The binder covers a patch of loops on a hydrogenase maturation protease from Pyramidobacter, where leucine, isoleucine, proline and phenylalanine side chains lie beside an asparagine and a glutamate. It is a 65-residue minibinder that meets this surface with two helices.

Target sequence: MRTHTTVWGIGNPLLRDDAAGLEVVRLLGERKLSGFSLRRCELAPGNYLATLARERPRRFLLIDASDMGLPPGTLRRFPLARVDDPSFTSHDLPLPQLLAGTLPSDCEAWVVAIQPQSVDFGIGLTPAAVQAAQECADLIAAGRLDGIAALE

Starting binder: MTEEEKQIMIDLMIRYLKYMYNTGTLLMPANKKLAKQIVAQLEELGYQGPTKEFVDLVKDIVENN

This is the structural model for those sequences.
Amino acid sequence: MRTHTTVWGIGNPLLRDDAAGLEVVRLLGERKLSGFSLRRCELAPGNYLATLARERPRRFLLIDASDMGLPPGTLRRFPLARVDDPSFTSHDLPLPQLLAGTLPSDCEAWVVAIQPQSVDFGIGLTPAAVQAAQECADLIAAGRLDGIAALE
Amino acid sequence: MTEEEKQIMIDLMIRYLKYMYNTGTLLMPANKKLAKQIVAQLEELGYQGPTKEFVDLVKDIVENN
């Protein structure tokens, strides 16, 4: 049986709000949702590609902190195919291209970006990032991805 | 910062140094920068734990390469 939704959080827990995607996944895990596969990838999302191939998800969400030039805590979504940022590179290959080669062709794939307030060295999200992670998890759990604005 | 939070931070920092060293990625630019920050923070915290010799090795590698 295919996984309905796979959610990957990426980010560095040593760089404050860079860990916001990990917090989203943690919060989703507390809800024990059926049909979800959740992964806190941290800095090594490539390690989970074989598992992703076996899941064959109908929907894939990549949750990441990204400087979009917006107010801290702002959520935006955009198609995974739109990502061309080499900062997603893992083990010599760009992550979006590795994911495109792994995900089923009929998979609905999105990036959900959280605007950070701080990515300074340190542990712990800023209050804006905490609130954004909570909102993001609530919307994902409710099946309301349309409640997250598209990035223009 | 509580003593518990300090220990959690130390444990995470050591885990990341070990990961980067054991995978041979320590000198990649982003990892090298992170390793330098970790070493500096461990020194500021006065870390003298069981992996201090390893931390000193990593410091030497990233500062001289």
């Amino acid at each position: 049986m295919r996984t309905h939704t796979t959610v990957w959080g990426i980010g560095n827990p040593l760089l404050r709000d860079d860990a916001a995607g990990l917090e989203v996944v943690r919060l989703l895990g507390e809800r024990k949702l059926s049909g979800f596969s959740l992964r806190r990838c941290e800095l090594a999302p490539g390690n989970y590609l074989a598992t992703l191939a076996r899941e064959r998800p109908r929907r894939f969400l990549l949750i990441d902190a990204s400087d979009m030039g917006l107010p801290p805590g702002t959520l935006r979504r955009f198609p995974l195919a739109r990502v061309d940022d080499p900062s997603f590179t893992s083990h010599d290959l760009p992550l979006p291209q590795l994911l495109a080669g792994t995900l089923p062709s009929d998979c609905e794939a999105w990036v959900v970006a959280i605007q950070p307030q701080s990515v300074d060295f340190g542990i712990g999200l800023t209050p804006a990032a905490v609130q954004a992670a909570q909102e993001c998890a609530d919307l994902i759990a409710a099946g309301r991805l349309d409640g997250i604005a598209a990035l223009e | 910062m509580t003593e518990e939070e300090k220990q959690i931070m130390i444990d995470l920092m050591i885990r990341y140094l070990k990961y980067m060293y054991n995978t041979g990625t320590l000198l990649m630019p982003a990892n090298k920068k992170l390793a330098k920050q970790i070493v500096a923070q461990l020194e500021e915290l006065g870390y003298q734990g069981p992996t201090k010799e390893f931390v000193d090795l990593v410091k030497d590698i990233v500062e001289n390469n």

All structures and binding outcomes here are computed, not measured. Each mutant is compared with the parent, the best design up to that point. Changes are always in the binder, and the residues they touch belong to the target.

## M13L and Y16N

What do M13L and Y16N do in helix 1, where M13 touches target L14, and Y16 lies against N12, P13, L14 and L43 while hydrogen bonding to E42?

Predicted binding is essentially unchanged, and the parent stays. L13 still touches L14, while N16 touches L14 and hydrogen bonds to N12. Binder Y19 gains packing and a backbone hydrogen bond with target L43. Together these contacts may offset the lost ring.

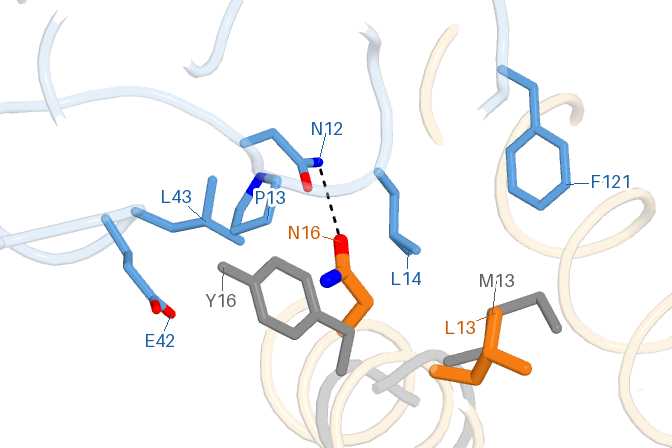
Y16N and M13L with target N12, P13, L14, E42, L43 and F121, showing old side chains in gray, new ones in orange and target residues in blue. The close-ups each come from a single predicted structure, whose polar contacts are dashed; the description keeps to bonds found in a majority of the models.

## Y16R

How does Y16R fare, replacing the ring that covers target N12, P13, L14 and L43 and bonds to E42?

Predicted affinity decreases sharply, and the mutant cannot be placed reliably. Arginine could in principle pair with E42, but its charged end probably suits the neighboring proline and leucines poorly.

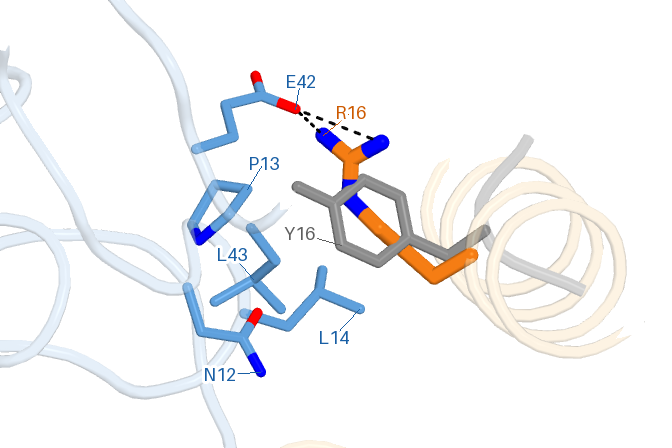
Y16R with target N12, P13, L14, E42 and L43.

## L34K

In helix 2, L34 rests against target F121, so what follows from L34K?

The change is predicted to be strongly deleterious, with no dependable binding geometry. A likely cause is the cost of stripping water from a charged amine at a nonpolar contact.

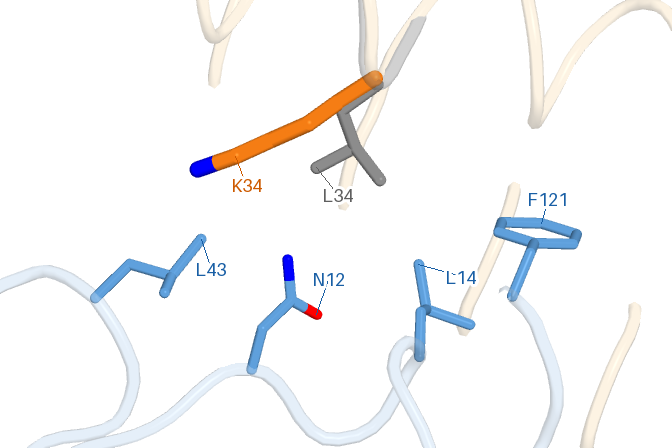
L34K, overlaid on the parent's pose, with target N12, L14, L43 and F121.

## L12I and Q37K

What comes of pairing L12I, at a contact with target P13 and L14, with Q37K, at a contact with F121?

This mutant underperforms in silico, and its placement is uncertain. Isoleucine branches closer to the backbone than leucine, and lysine brings charge beside an aromatic ring. Either could be responsible.

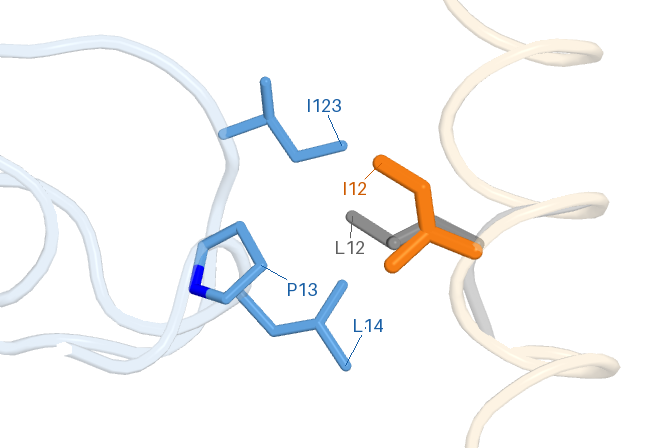
L12I with target P13, L14 and I123.

## M13F and Q37R

With M13 touching target L14 and Q37 touching F121, what is the effect of M13F and Q37R?

Predicted binding is greatly reduced, and no clear bound arrangement emerges. A rigid ring may not fit where flexible methionine does, or arginine may disturb the contact with F121.

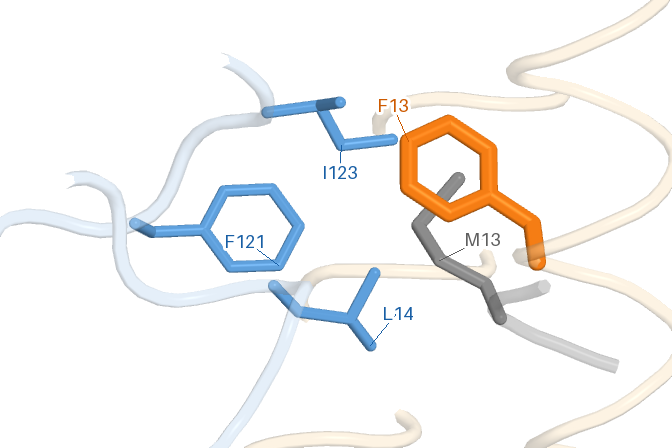
M13F with target L14, F121 and I123.

## L34F

What if L34F makes the leucine beside target F121 aromatic?

The change is predicted to be about neutral and is not kept. F34 touches N12, L14 and L43 instead of F121, and binder I38 loses its contact with L14. This looks like an even trade of packing surfaces.

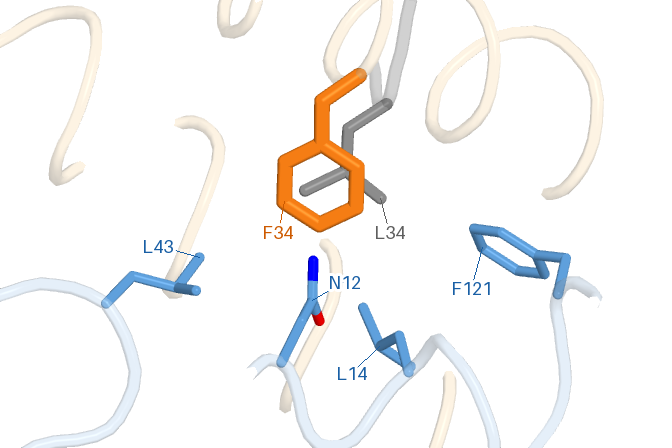
L34F with target N12, L14, L43 and F121.

## L34Y and Q37L

Both L34 and Q37 lean on target F121, so how does the binder respond to L34Y with Q37L?

Predicted affinity decreases, and the modelled complex is too uncertain to show new contacts. The tyrosine hydroxyl may lack a partner, or position 37 may be better served by glutamine's polar tip.

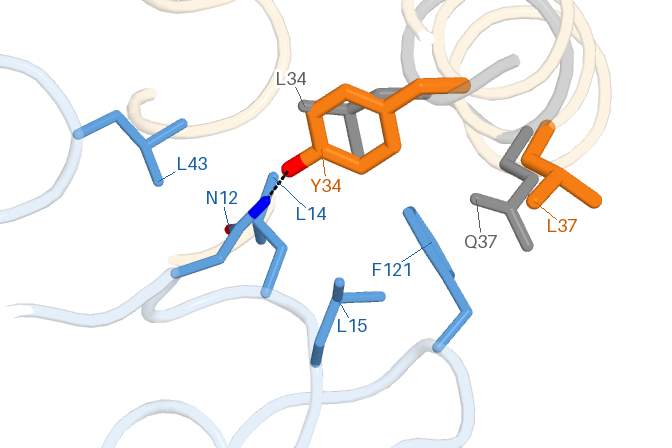
L34Y and Q37L with target N12, L14, L15, L43 and F121.

## R15P and I38V

What happens when R15P replaces the arginine salt-bridged to target E42, and I38V shortens a side chain touching L14 and F121?

The mutant underperforms badly in silico, without a trustworthy pose. Proline cannot form the salt bridge and tends to break helices, making it the likelier cause, although the pair does not isolate it.

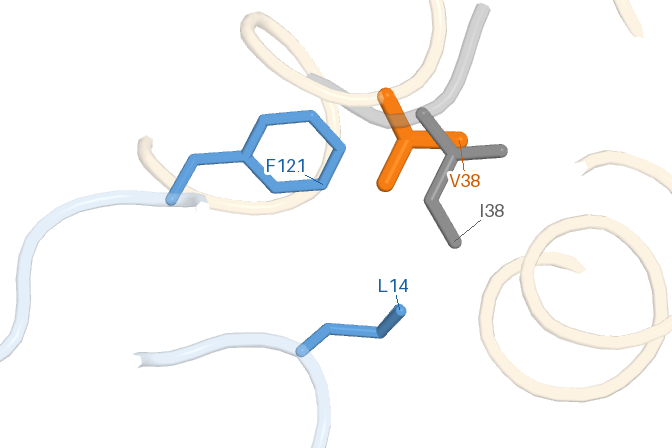
I38V with target L14 and F121.

## Y16V and Q37K

How do Y16V and Q37K fare, given that Y16 spans target N12, P13, L14, E42 and L43, and Q37 meets F121?

Together they are predicted to be highly deleterious, leaving the binding mode unresolved. Valine has neither tyrosine's reach nor a side-chain hydrogen bond to offer, and the lysine may add to the cost.

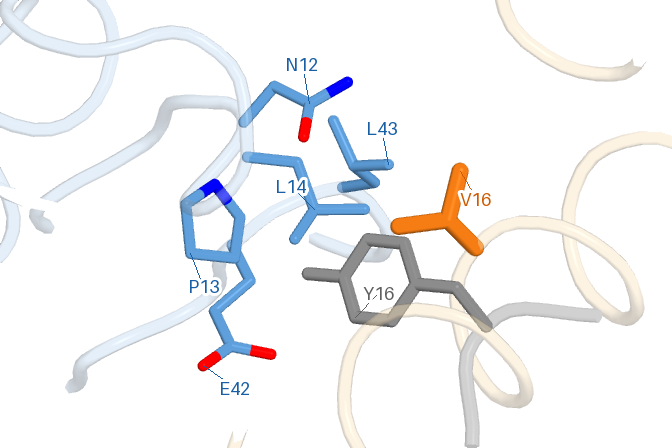
Y16V with target N12, P13, L14, E42 and L43.

## M9W and Q37I

What about M9W, where helix 1 touches target I123, together with Q37I, where helix 2 touches F121?

Predicted affinity decreases steeply, and no reliable contacts can be assigned. Tryptophan may be too bulky here, or the beta-branched isoleucine may sit poorly in helix 2.

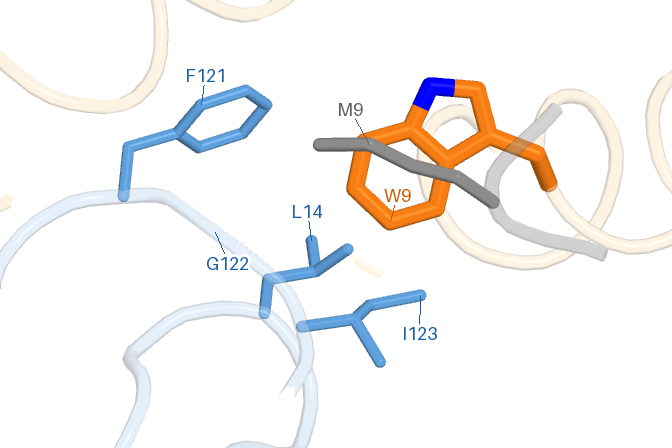
M9W with target L14, F121, G122 and I123.

## I8E and I38V

What results from I8E, at a helix 1 position with no lasting target contact, plus I38V, at the contact with target L14 and F121?

Predicted binding is improved, and this mutant becomes the parent. E8 makes no lasting contact either, and V38 touches only F121. Binder L12 gains target I123, while binder M13 loses L14. These shifts do not clearly explain the gain. Glutamate may suit an exposed position, or the smaller valine may let the helices settle differently.

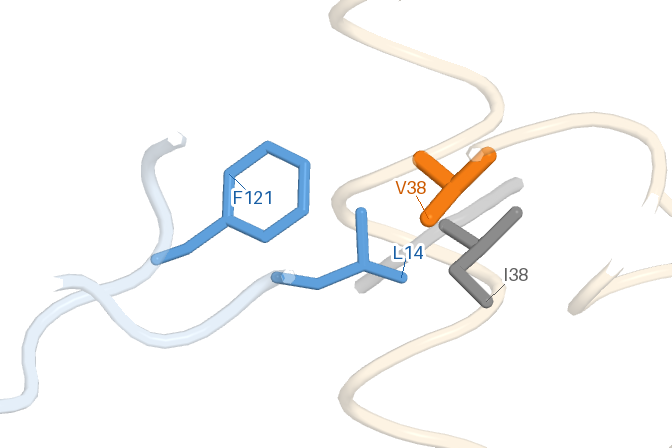
I38V with target L14 and F121.

## Y16S and Q37I

In this parent, Y16 covers target P13, L14, E42 and L43 with a hydrogen bond to E42, and Q37 meets F121. What do Y16S and Q37I do?

Predicted binding is severely reduced, with no convincing docked structure. Serine retains a hydroxyl but is probably too short to bring it to E42. The isoleucine may contribute as well.

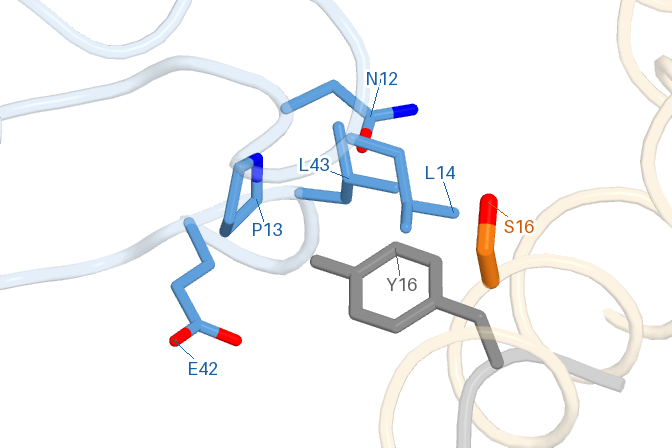
Y16S with target N12, P13, L14, E42 and L43.

## L12W and Y16D

What if L12W enlarges the residue touching target P13, L14 and I123, while Y16D replaces the tyrosine bonded to E42?

The combination is predicted to be strongly deleterious, and its interface is uncertain. Aspartate may be repelled by E42, and tryptophan may be awkward to fit against the loop.

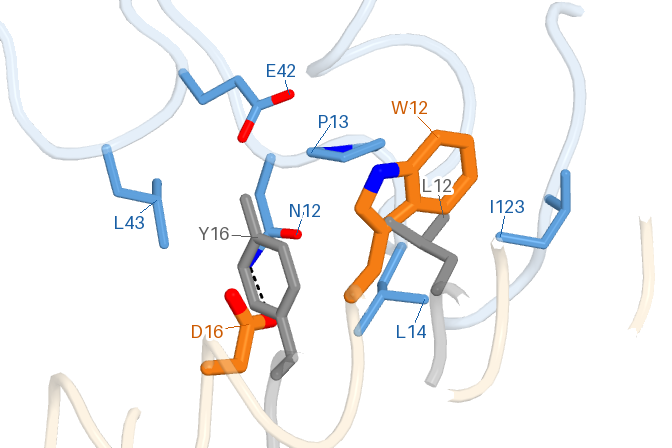
Y16D and L12W with target N12, P13, L14, E42, L43 and I123.

## T51D

How does T51D fare, in a binder loop that has no persistent contact with the target?

It outperforms the parent in silico and is carried forward. D51 also stays off the target, so contacts do not explain the result. Aspartate might favor the local loop shape or the binder's charge balance.

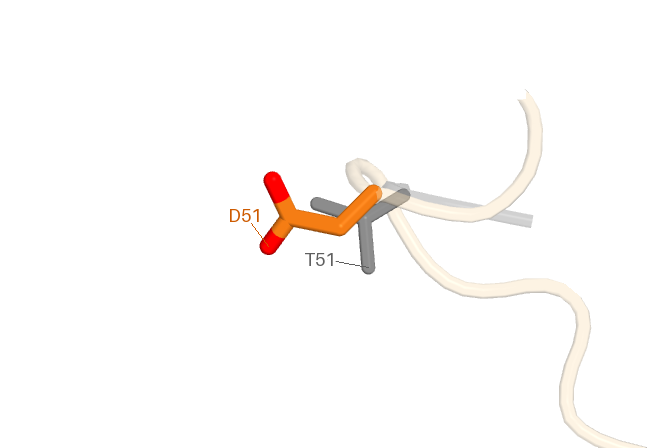
T51D, with no target residue near enough to be drawn.

## E8D and M9F

What follows from E8D, at a position without a stable target contact, combined with M9F, at the contact with target I123?

Predicted affinity increases greatly, and both changes enter the parent. F9 reaches L14 and F121 as well as I123, while binder L12 gives up I123 and D8 still has no stable partner. The phenyl ring plausibly bridges the two nonpolar loops without tryptophan's bulk, though its effect is not separated from that of E8D.

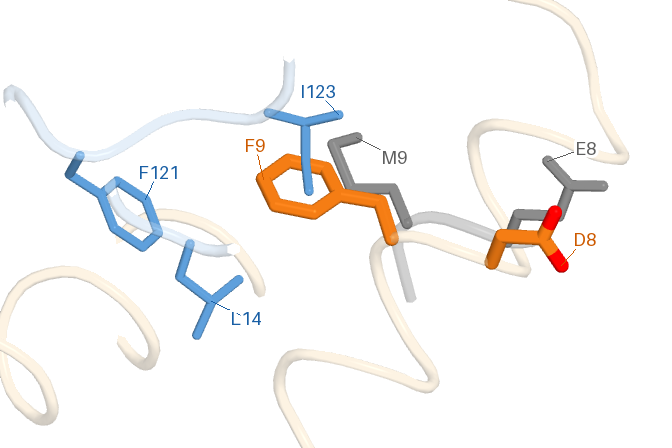
M9F and E8D with target L14, F121 and I123.

## L12W and Y16T

L12 now touches target P13 and L14, while Y16 covers both, plus L43, and bonds to E42. What is the effect of L12W with Y16T?

The mutant underperforms by a wide margin in silico. W12 spreads over P13, L14, E42 and L43, but T16 touches only L14. Target L14 also gains binder M13 and loses binder L34. A ring at position 12 apparently cannot stand in for the tyrosine and its hydrogen bond.

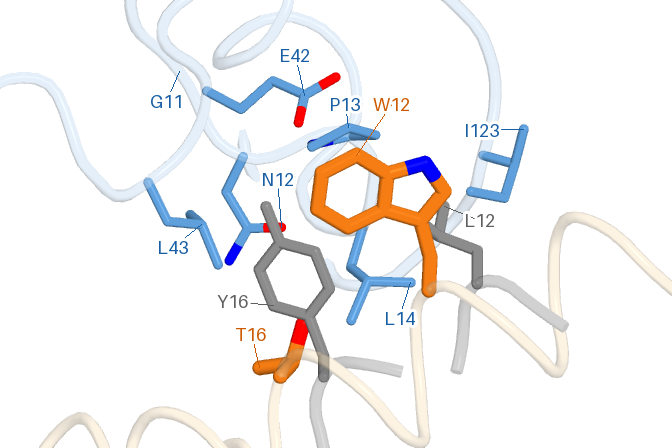
Y16T and L12W with target G11, N12, P13, L14, E42, L43 and I123.

## L12Y and L34I

How does the binder take L12Y, against target P13 and L14, together with L34I, against L14 and F121?

Predicted binding is much reduced, and the binder finds no well-defined position. Leucine's shape may matter at either site, since tyrosine is larger and isoleucine branches differently.

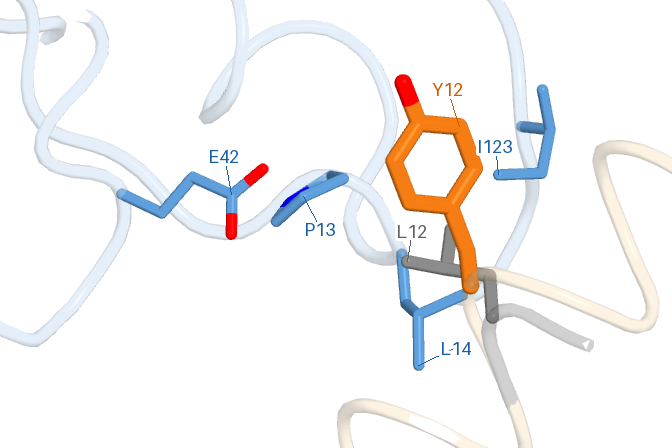
L12Y with target P13, L14, E42 and I123.

## Y16A and L34F

What happens with Y16A, at the contact with target P13, L14, E42 and L43, and L34F, at the contact with L14 and F121?

Predicted affinity decreases markedly. A16 only grazes L14 and L43, while F34 touches N12, L14, L15 and F121. Binder M13 regains L14, and binder Y19 lies against L43 and hydrogen bonds to its backbone. Since L34F alone is about neutral in an earlier parent, the missing tyrosine is the likelier cause.

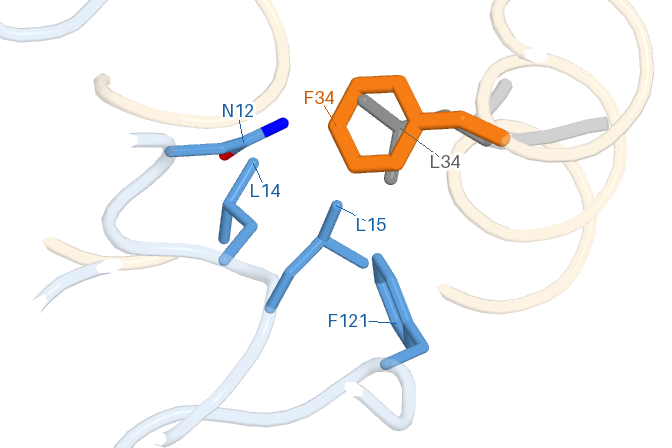
L34F with target N12, L14, L15 and F121.

## Y16M and Q41V

What do Y16M and Q41V bring, where Y16 meets target P13, L14, E42 and L43, and Q41 in helix 2 meets F121?

The pair is predicted to be highly deleterious. M16 keeps P13 and L14 but loses L43 and the bond to E42, and V41 still touches F121. Binder M13 again picks up L14, and binder Y19 again packs and bonds with L43. Those contacts seem insufficient without a hydrogen bond from position 16, though valine may share the blame.

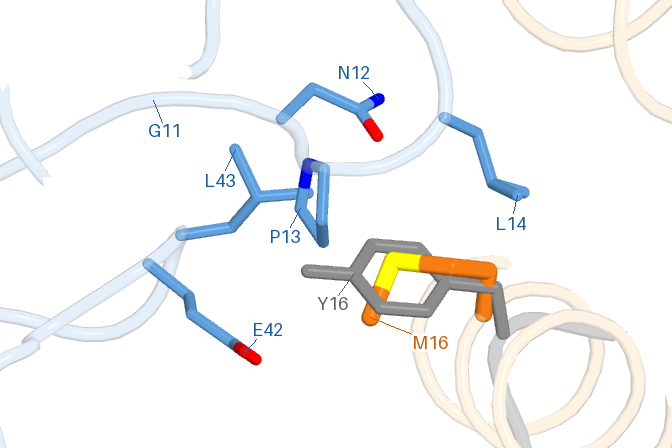
Y16M with target G11, N12, P13, L14, E42 and L43.

## What the target favors

The best design carries I8D, M9F, I38V and T51D, and it far outperforms the start in silico, with a confidently predicted interface.

Final binder: MTEEEKQDFIDLMIRYLKYMYNTGTLLMPANKKLAKQVVAQLEELGYQGPDKEFVDLVKDIVENN

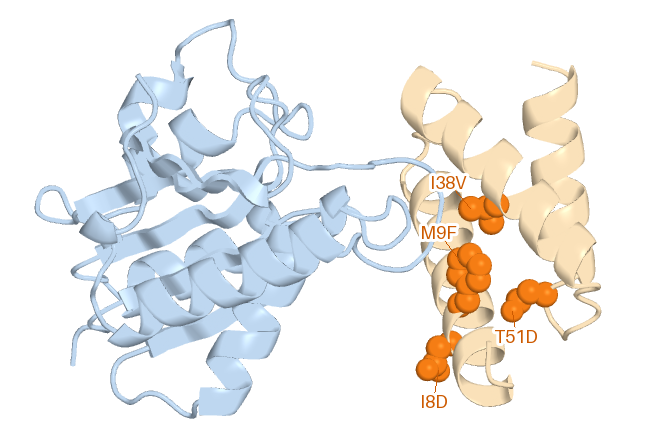
The whole final complex, with the target in pale blue, the binder in pale orange and side chains that differ from the start as orange spheres.

The predictions favor nonpolar cover over target P13, L14, F121 and I123, with polar partners for E42. On binder helix 1, that means phenylalanine at 9 spanning L14, F121 and I123, leucine at 12 against P13 and L14, and arginine at 15 for the salt bridge. Tyrosine at 16 combines packing with a hydrogen bond to E42. Only asparagine, which bonds to N12 and comes paired with M13L, holds level in its place.

On helix 2, the favored arrangement surrounds target F121 with uncharged side chains: leucine at 34, where phenylalanine is tolerated, valine at 38, and glutamines at 37 and 41. Away from the interface, acidic residues at 8 and 51 accompany better predicted binding, although only T51D is tested alone.

The predictions argue against arginine at 16 and lysine at 34. Less directly, because the changes come in pairs, they also disfavor small, acidic or purely nonpolar residues at 16, tryptophan at 9, large rings at 12 or 13, proline at 15, and basic or branched nonpolar replacements for Q37.